# Shaping a minibinder for EIICBA-Glc 2

The binder covers a mixed surface on EIICBA-Glc 2 from Bacillaceae: a hydrophobic patch of phenylalanine, methionine, valine and leucine, a pair of histidines beside it, and a border of acidic and polar side chains.

Target sequence: MKDTTLGSVFKLPFDGYIVPLEEVPDAVFSSKMMGDGFAIEPTNNTLISPINGEVVSTFPTKHAIGLKTGQGLELLIHVGVETVNLNGKGFTCLIKEGEKVTQGTPLLKIDLNYIKENAKSLVTPIIFTNLSEHNQIQLLKTGYNEQGITNIIELVSKKQ

The starting design is a helical minibinder of 64 residues: MSREERRREVRRLFRAEAERPPAELRAFLRRKGARSPIEQMKMLDSDESLTVEDLEEFQAELAA

Co-folded model of the target and the binder:
């Protein structure tokens, strides 16, 4: 069993309303097909990195970012639902693939009003994509919380 | 229906398949070359990666 202190190091990457992953209105995320995590409905315009690590993927339409910690844990942050249909409008990517980032590094600027008016949802899945099948994410907080706080999630073993 | 609208509809239909247990969709996307969840998300989010023919192939596999 691997022991981790994810809760003390992971920083909330937006201001906003934290909800369980199961409440995301897209089955690709709510079924945990992409992995386990949580979601946030942002109330501010800047996505910051929740971890120290590296940008491993950017999307052509700038609505999602893949990150990787120094320990190899991979994270997908996918701003909104069906936001690929915006064709990059409402998004400014501030980093590039291969760039090293620290906690708090700005990753994206978003136009909340544009996205809210033109996409299915602002709800933003934040998903660990390479967890072992024996691990899951425990959500420690819900509701409105400020960007940069810790103790949002913890990595825990599944009960058998 | 415009080309862009058709592509968006194919993406929507593939995403709806995750409402079932997602193992079959995950396996199909792996066979199309998307080995990791991030690659699978890029494929699902792409106008160019999945076609009407791919959707028909997937649906036929589910029916068998």

All structures here are predicted, and every verdict on binding is computed from them rather than measured. Changes always refer to the binder, and each is made on the best design so far.

## 1. E4N

Binder E4, in helix 1, hydrogen-bonds to target N87. Is E4N likely to make the binder stickier?

No, binding is likely unchanged, and the starting design stays. The shorter asparagine has no steady partner, and binder R26 also loses its hydrogen bond to the backbone of target M33. The bond to N87 appears dispensable.

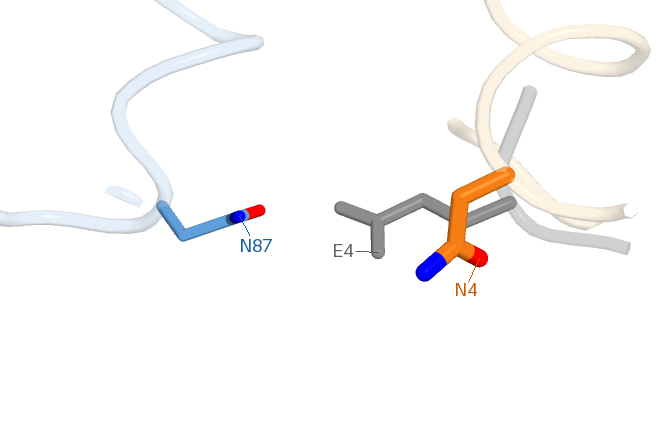
E4N beside target N87, with the old side chain gray, the new one orange and the target blue. Here and below, any dashes link polar atoms that lie close in one sampled model; the text counts only contacts that most of the models share.

## 2. L29F/D45M

Binder L29, in helix 2, grazes target M33. Binder loop residue D45 hydrogen-bonds to target H63 and H78 and rests against V84. Would L29F/D45M be a stronger or a weaker candidate?

Much weaker, it seems, and the prediction cannot place the binder reliably. Methionine cannot replace the carboxylate's bonds to the histidines, a plausible cause, though the added phenylalanine may contribute.

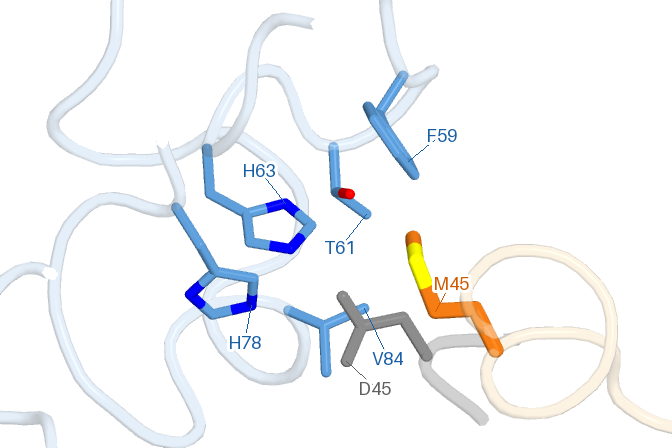
D45M among target F59, T61, H63, H78 and V84.

## 3. P37Y/D45L

Binder P37, in helix 3, lies against target M34 and T129, while D45 bonds to the target's histidines. Which is predicted to bind more tightly, P37Y/D45L or the best design so far?

The best design so far, by a wide margin. The variant finds no convincing position. Leucine may leave the histidines without a polar partner, and tyrosine may crowd the proline's site.

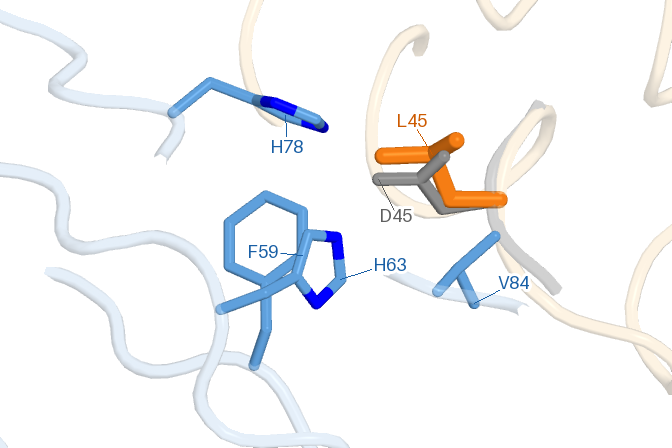
D45L, overlaid on the earlier pose, with target F59, H63, H78 and V84.

## 4. R26K/M41Q

Binder R26, in helix 2, bonds to the backbone of target M33. Binder M41, in helix 3, nestles among target F29, M34, F59, L76 and H78. Is R26K/M41Q likely to be stickier?

Yes, likely stickier, and both changes carry forward. K26 keeps the backbone bond and also leans on M33, Q41 keeps methionine's neighbors, and binder R11 gains contact with target V84. Glutamine may suit a hydrophobic pocket that includes a histidine, but neither change is tested alone.

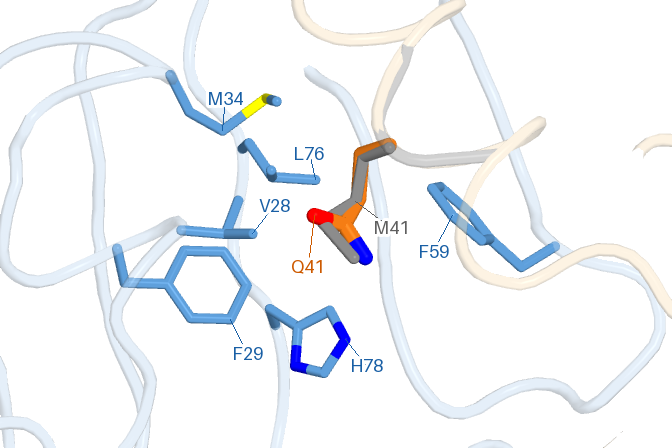
M41Q among target V28, F29, M34, F59, L76 and H78.

## 5. R15Y/P21I

Binder R15, in helix 1, forms a salt bridge with target D26 and touches V28 and F29. Binder loop residue P21 has no steady partner. Would R15Y/P21I be a stronger or a weaker candidate?

Weaker, it seems. Y15 touches target D26 and V28, and I21 stays free. Losing the charge pair probably outweighs new contacts from binder P22 and Q40 to target S31 and M34.

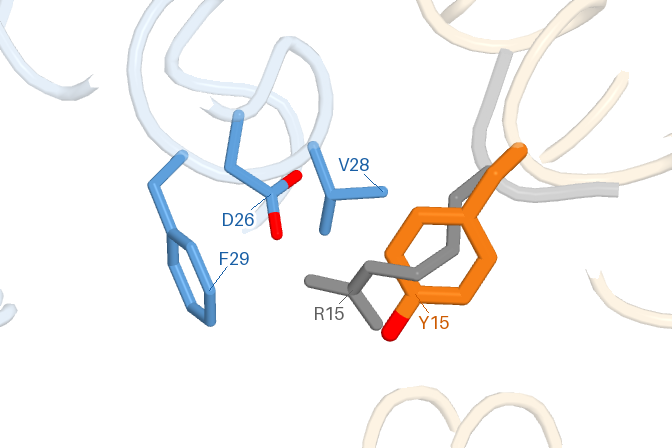
R15Y beside target D26, V28 and F29.

## 6. R8M/R11E

In helix 1, binder R8 rests on target N85, while R11 hydrogen-bonds to that residue and touches target V84. Which should bind more tightly, R8M/R11E or the best design so far?

The prediction strongly favors the best design so far and gives the variant no reliable placement. Glutamate at position 11 may be repelled by nearby target E82.

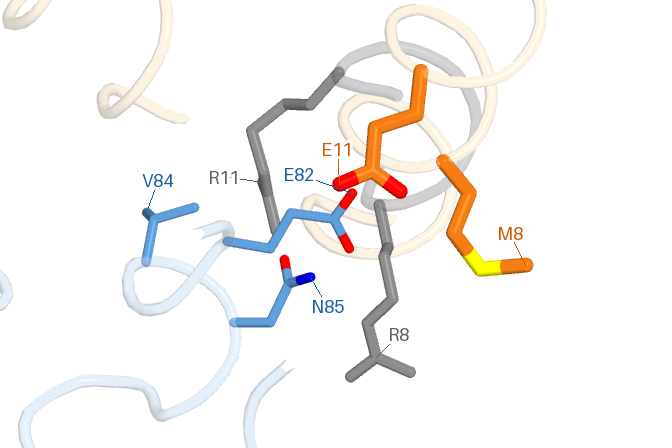
R8M/R11E, overlaid on the earlier pose, with target E82, V84 and N85.

## 7. R15F/A18F

Binder R15 pairs with target D26, and A18, a helical turn along, sits against target A27 and V28. Is R15F/A18F likely to be stickier?

No, likely far less sticky, with no dependable bound arrangement. One ring removes the salt bridge's positive charge, and the other may be too large for alanine's space.

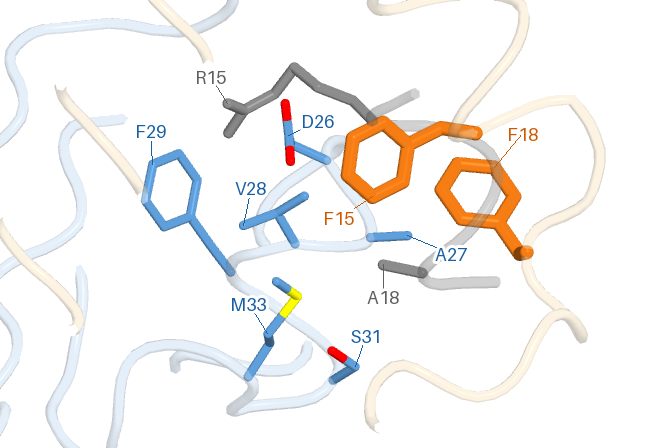
R15F/A18F, overlaid on the earlier pose, with target D26, A27, V28, F29, S31 and M33.

## 8. A18L/P37I

Binder A18 meets target A27 and V28, and binder P37 meets target M34 and T129. Would A18L/P37I be a stronger or a weaker candidate?

Much weaker, it seems, and the binder's position becomes uncertain. A second setback with a larger residue at 18 suggests a tight fit, although both designs carry another change.

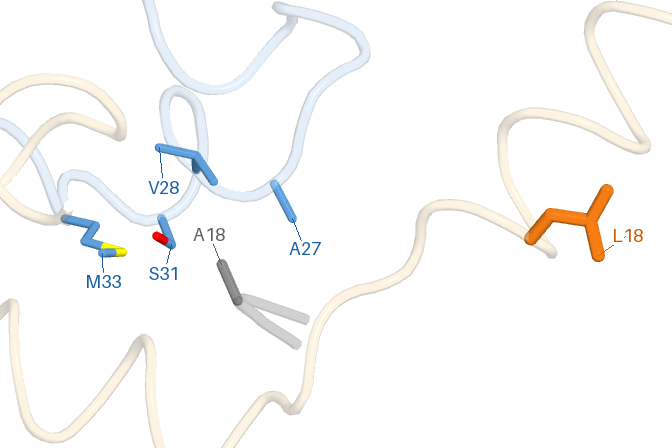
A18L, overlaid on the earlier pose, with target A27, V28, S31 and M33.

## 9. R15K/Q40I

Binder R15 bridges to target D26, while Q40, in helix 3, only brushes target M33 and M34. Which is predicted to hold more tightly, R15K/Q40I or the best design so far?

The best design so far, by a long way. K15 touches target V28 without a salt bridge, and I40 rests on target M34. Binder E4, R8 and R11 all lose contacts. Charge alone may not suffice at 15, where arginine's reach could help position helix 1.

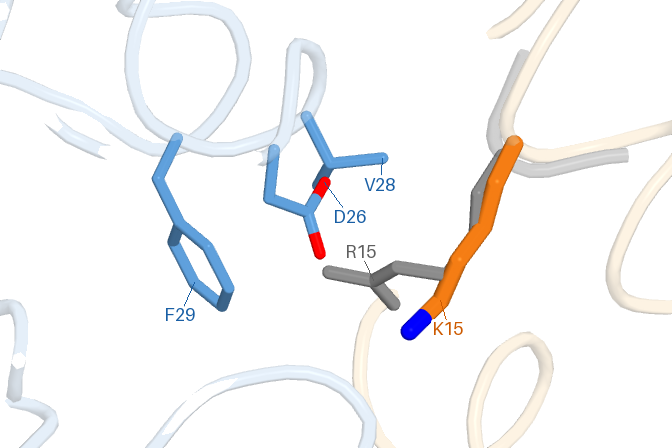
R15K beside target D26, V28 and F29.

## 10. R11E/E19L

Binder R11 contacts target V84 and N85, and E19, further along helix 1, touches target A27. Is R11E/E19L likely to be stickier?

No, likely much less sticky. Neither new residue holds a contact. Binder Q40 gains target M34, but binder R15 and A18 lose their packing around target V28. As in design 6, an acid facing an acidic border may unsettle helix 1.

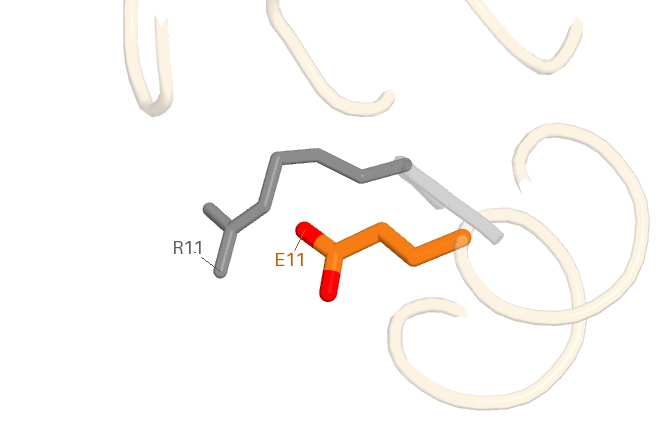
R11E, with the old binder overlaid on the new pose and no target residue close enough to draw.

## 11. R8K/D45A

Binder R8 touches target N85, and D45 bonds to target H63 and lies against V84. Would R8K/D45A be a stronger or a weaker candidate?

Far weaker, it seems, with no trustworthy pose. Small alanine fares like the larger methionine and leucine at 45, pointing to lost polar bonding more than crowding, though each comes with a second change.

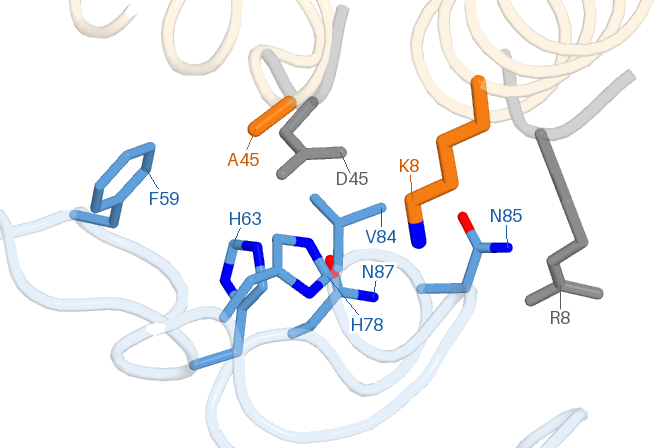
R8K/D45A with target F59, H63, H78, V84, N85 and N87.

## 12. D47N

Binder D47 sits in a loop without a steady target contact. Which should bind more tightly, D47N or the best design so far?

D47N is predicted to, and it carries forward. N47 only grazes target N87, so direct contact explains little. Removing a negative charge near a partly acidic surface may help.

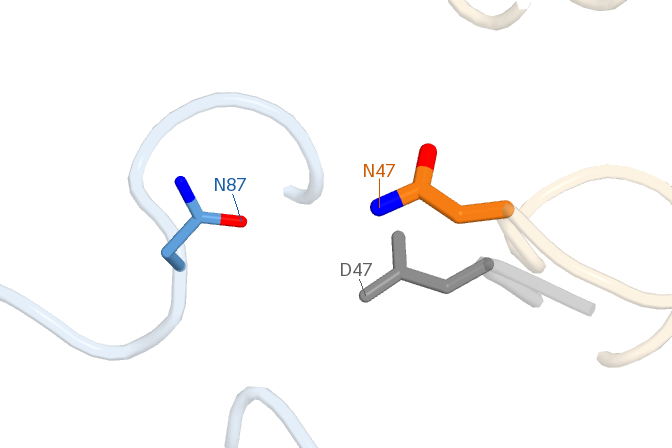
D47N beside target N87.

## 13. R11M/E19S

Binder R11 hydrogen-bonds to target N85, and E19 touches target A27. Is R11M/E19S likely to be stickier?

No, likely less sticky. M11 has no lasting contact, and S19 scarcely reaches A27. Methionine is long but cannot donate arginine's hydrogen bond; that loss, the thinner packing at 19, or both may be responsible.

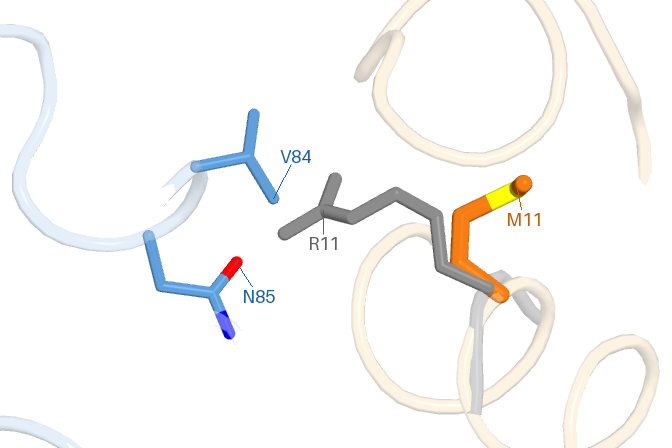
R11M near target V84 and N85.

## 14. K42Y

Binder K42, in helix 3, hydrogen-bonds to target S57 and the T58 backbone, lies on F59 and forms a salt bridge with E97. Would K42Y be a stronger or a weaker candidate?

Weaker, it seems. Tyrosine rests against target F59 and P60 but makes none of those polar bonds. This single change suggests that ring packing cannot repay the loss of lysine's charged tip.

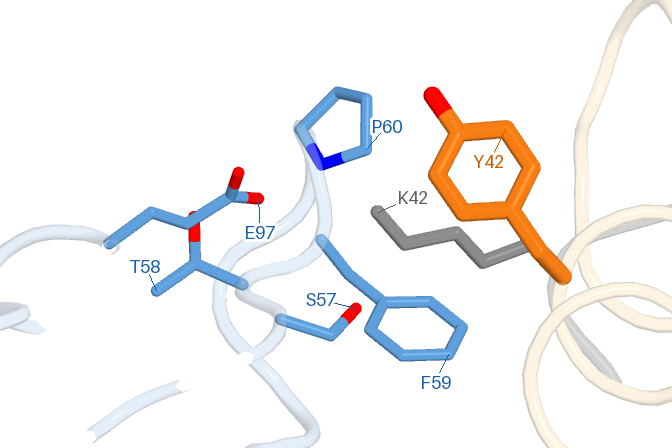
K42Y with target S57, T58, F59, P60 and E97.

## 15. R8H/P37V

Binder R8 touches target N85, and P37 touches target M34 and T129. Which is predicted to bind more tightly, R8H/P37V or the best design so far?

Neither; they look equivalent, so the changes are not kept. H8 and V37 retain the same partners, suggesting some tolerance at both sites. Elsewhere, gains and losses may cancel: for example, binder R11 gains a salt bridge to target E82 while binder K42 loses its own to target E97.

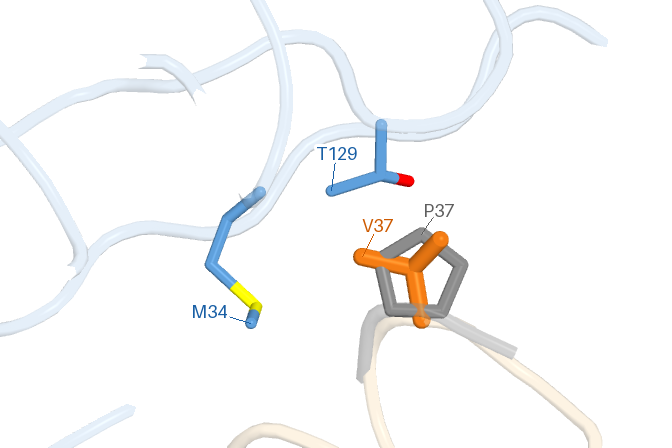
P37V beside target M34 and T129.

## 16. S36T/L55Y

Neither binder S36, in a loop, nor L55, in helix 4, steadily touches the target. Is S36T/L55Y likely to be stickier?

Yes, likely stickier, and both changes carry forward. The new residues also lack steady contacts, although binder N47 gains a hydrogen bond to target N87. An effect on the binder's shape is possible, but the contacts leave the cause open.

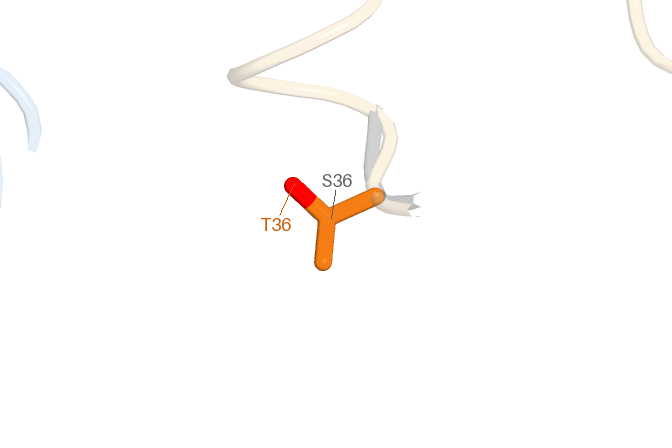
S36T, with no target residue close enough to draw.

## 17. R11K/S46M

Binder R11 contacts target V84 and N85, while loop residue S46 has no regular partner. Would R11K/S46M be a stronger or a weaker candidate?

Weaker, it seems. K11 keeps the bond to N85 but loses V84, and M46 reaches target P60 and V84. Binder Q41 gains a contact, while R8, P37 and K42 lose contacts, including the bridge to target E97. Either change may shift the surrounding interface.

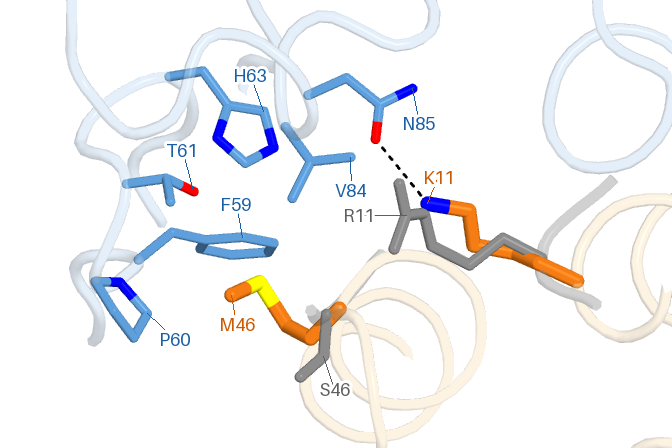
R11K/S46M with target F59, P60, T61, H63, V84 and N85.

## 18. Q41R

Binder Q41 sits among target F29, F59 and L76 and now hydrogen-bonds to H78. Which should bind more tightly, Q41R or the best design so far?

The best design so far, by a large predicted margin. R41 occupies the pocket and bridges to target D26, but loses the H78 bond. Binder R15 leaves target V28 and gains E82, and binder N47 loses its bond to target N87. A pocket that accepts neutral methionine and glutamine probably penalizes a bulky buried charge.

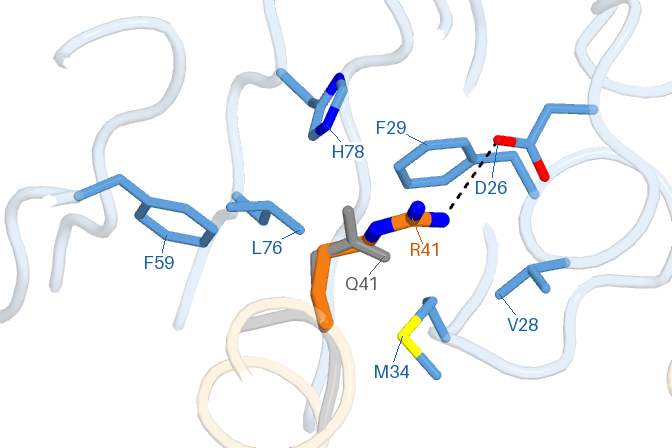
Q41R among target D26, V28, F29, M34, F59, L76 and H78.

## 19. L13A/S49A

Binder L13, in helix 1, and S49, in a loop, make no steady target contact. Is L13A/S49A likely to be stickier?

Yes, likely stickier, and both changes are kept. Neither alanine engages the target, but binder R11 and R12 now form salt bridges with target E82, as R11 releases N85. Binder Q41 trades packing on target H78 for M34, which binder P37 loses. A small adjustment of helix 1 may allow the new charge pairs.

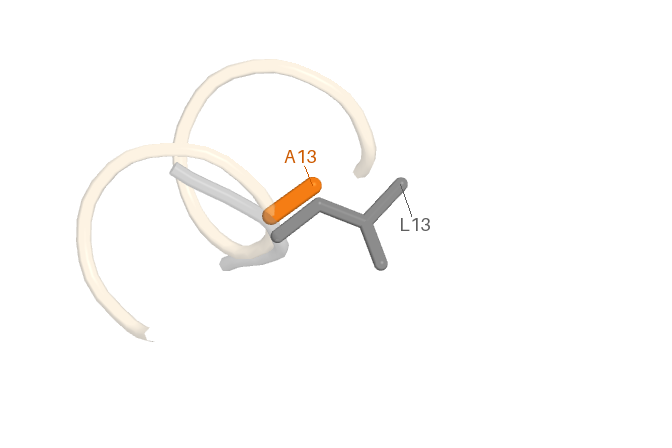
L13A, with no target residue near enough to show.

## What this target wants

Design 19 is the best overall, carrying L13A/R26K/S36T/M41Q/D47N/S49A/L55Y, and its predicted binding is far better than the start's.

Final sequence: MSREERRREVRRAFRAEAERPPAELKAFLRRKGARTPIEQQKMLDSNEALTVEDYEEFQAELAA

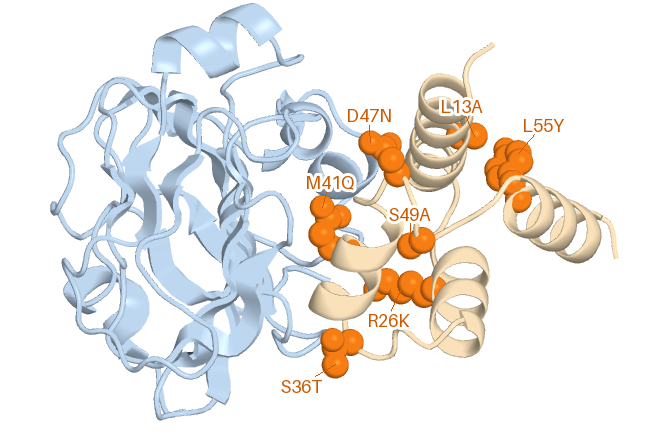
The final complex, with the target pale blue, the binder pale orange and side chains that differ from the start as orange spheres.

At the center, the predictions favor a neutral side chain at binder position 41, with glutamine both fitting the hydrophobic pocket and bonding to target H78. Nearby, they favor aspartate at 45 for target H63 and H78, and lysine at 42 for target S57, T58 and E97.

Along helix 1, they favor arginine at 15 for target D26, arginines at 11 and 12 for target E82, and small alanine at 18 against target A27 and V28. Binder P22, L25 and K26 cover target M33, while compact proline or valine suits position 37. Much of this rests on paired changes, and positions 12, 22 and 25 are never varied.

The predictions argue against arginine at 41, an acid at 11, bulk at 18, and trading polar anchors for hydrophobic packing. They also favor exploring beyond the main contacts, since several gains come from positions that hardly touch the target, if at all.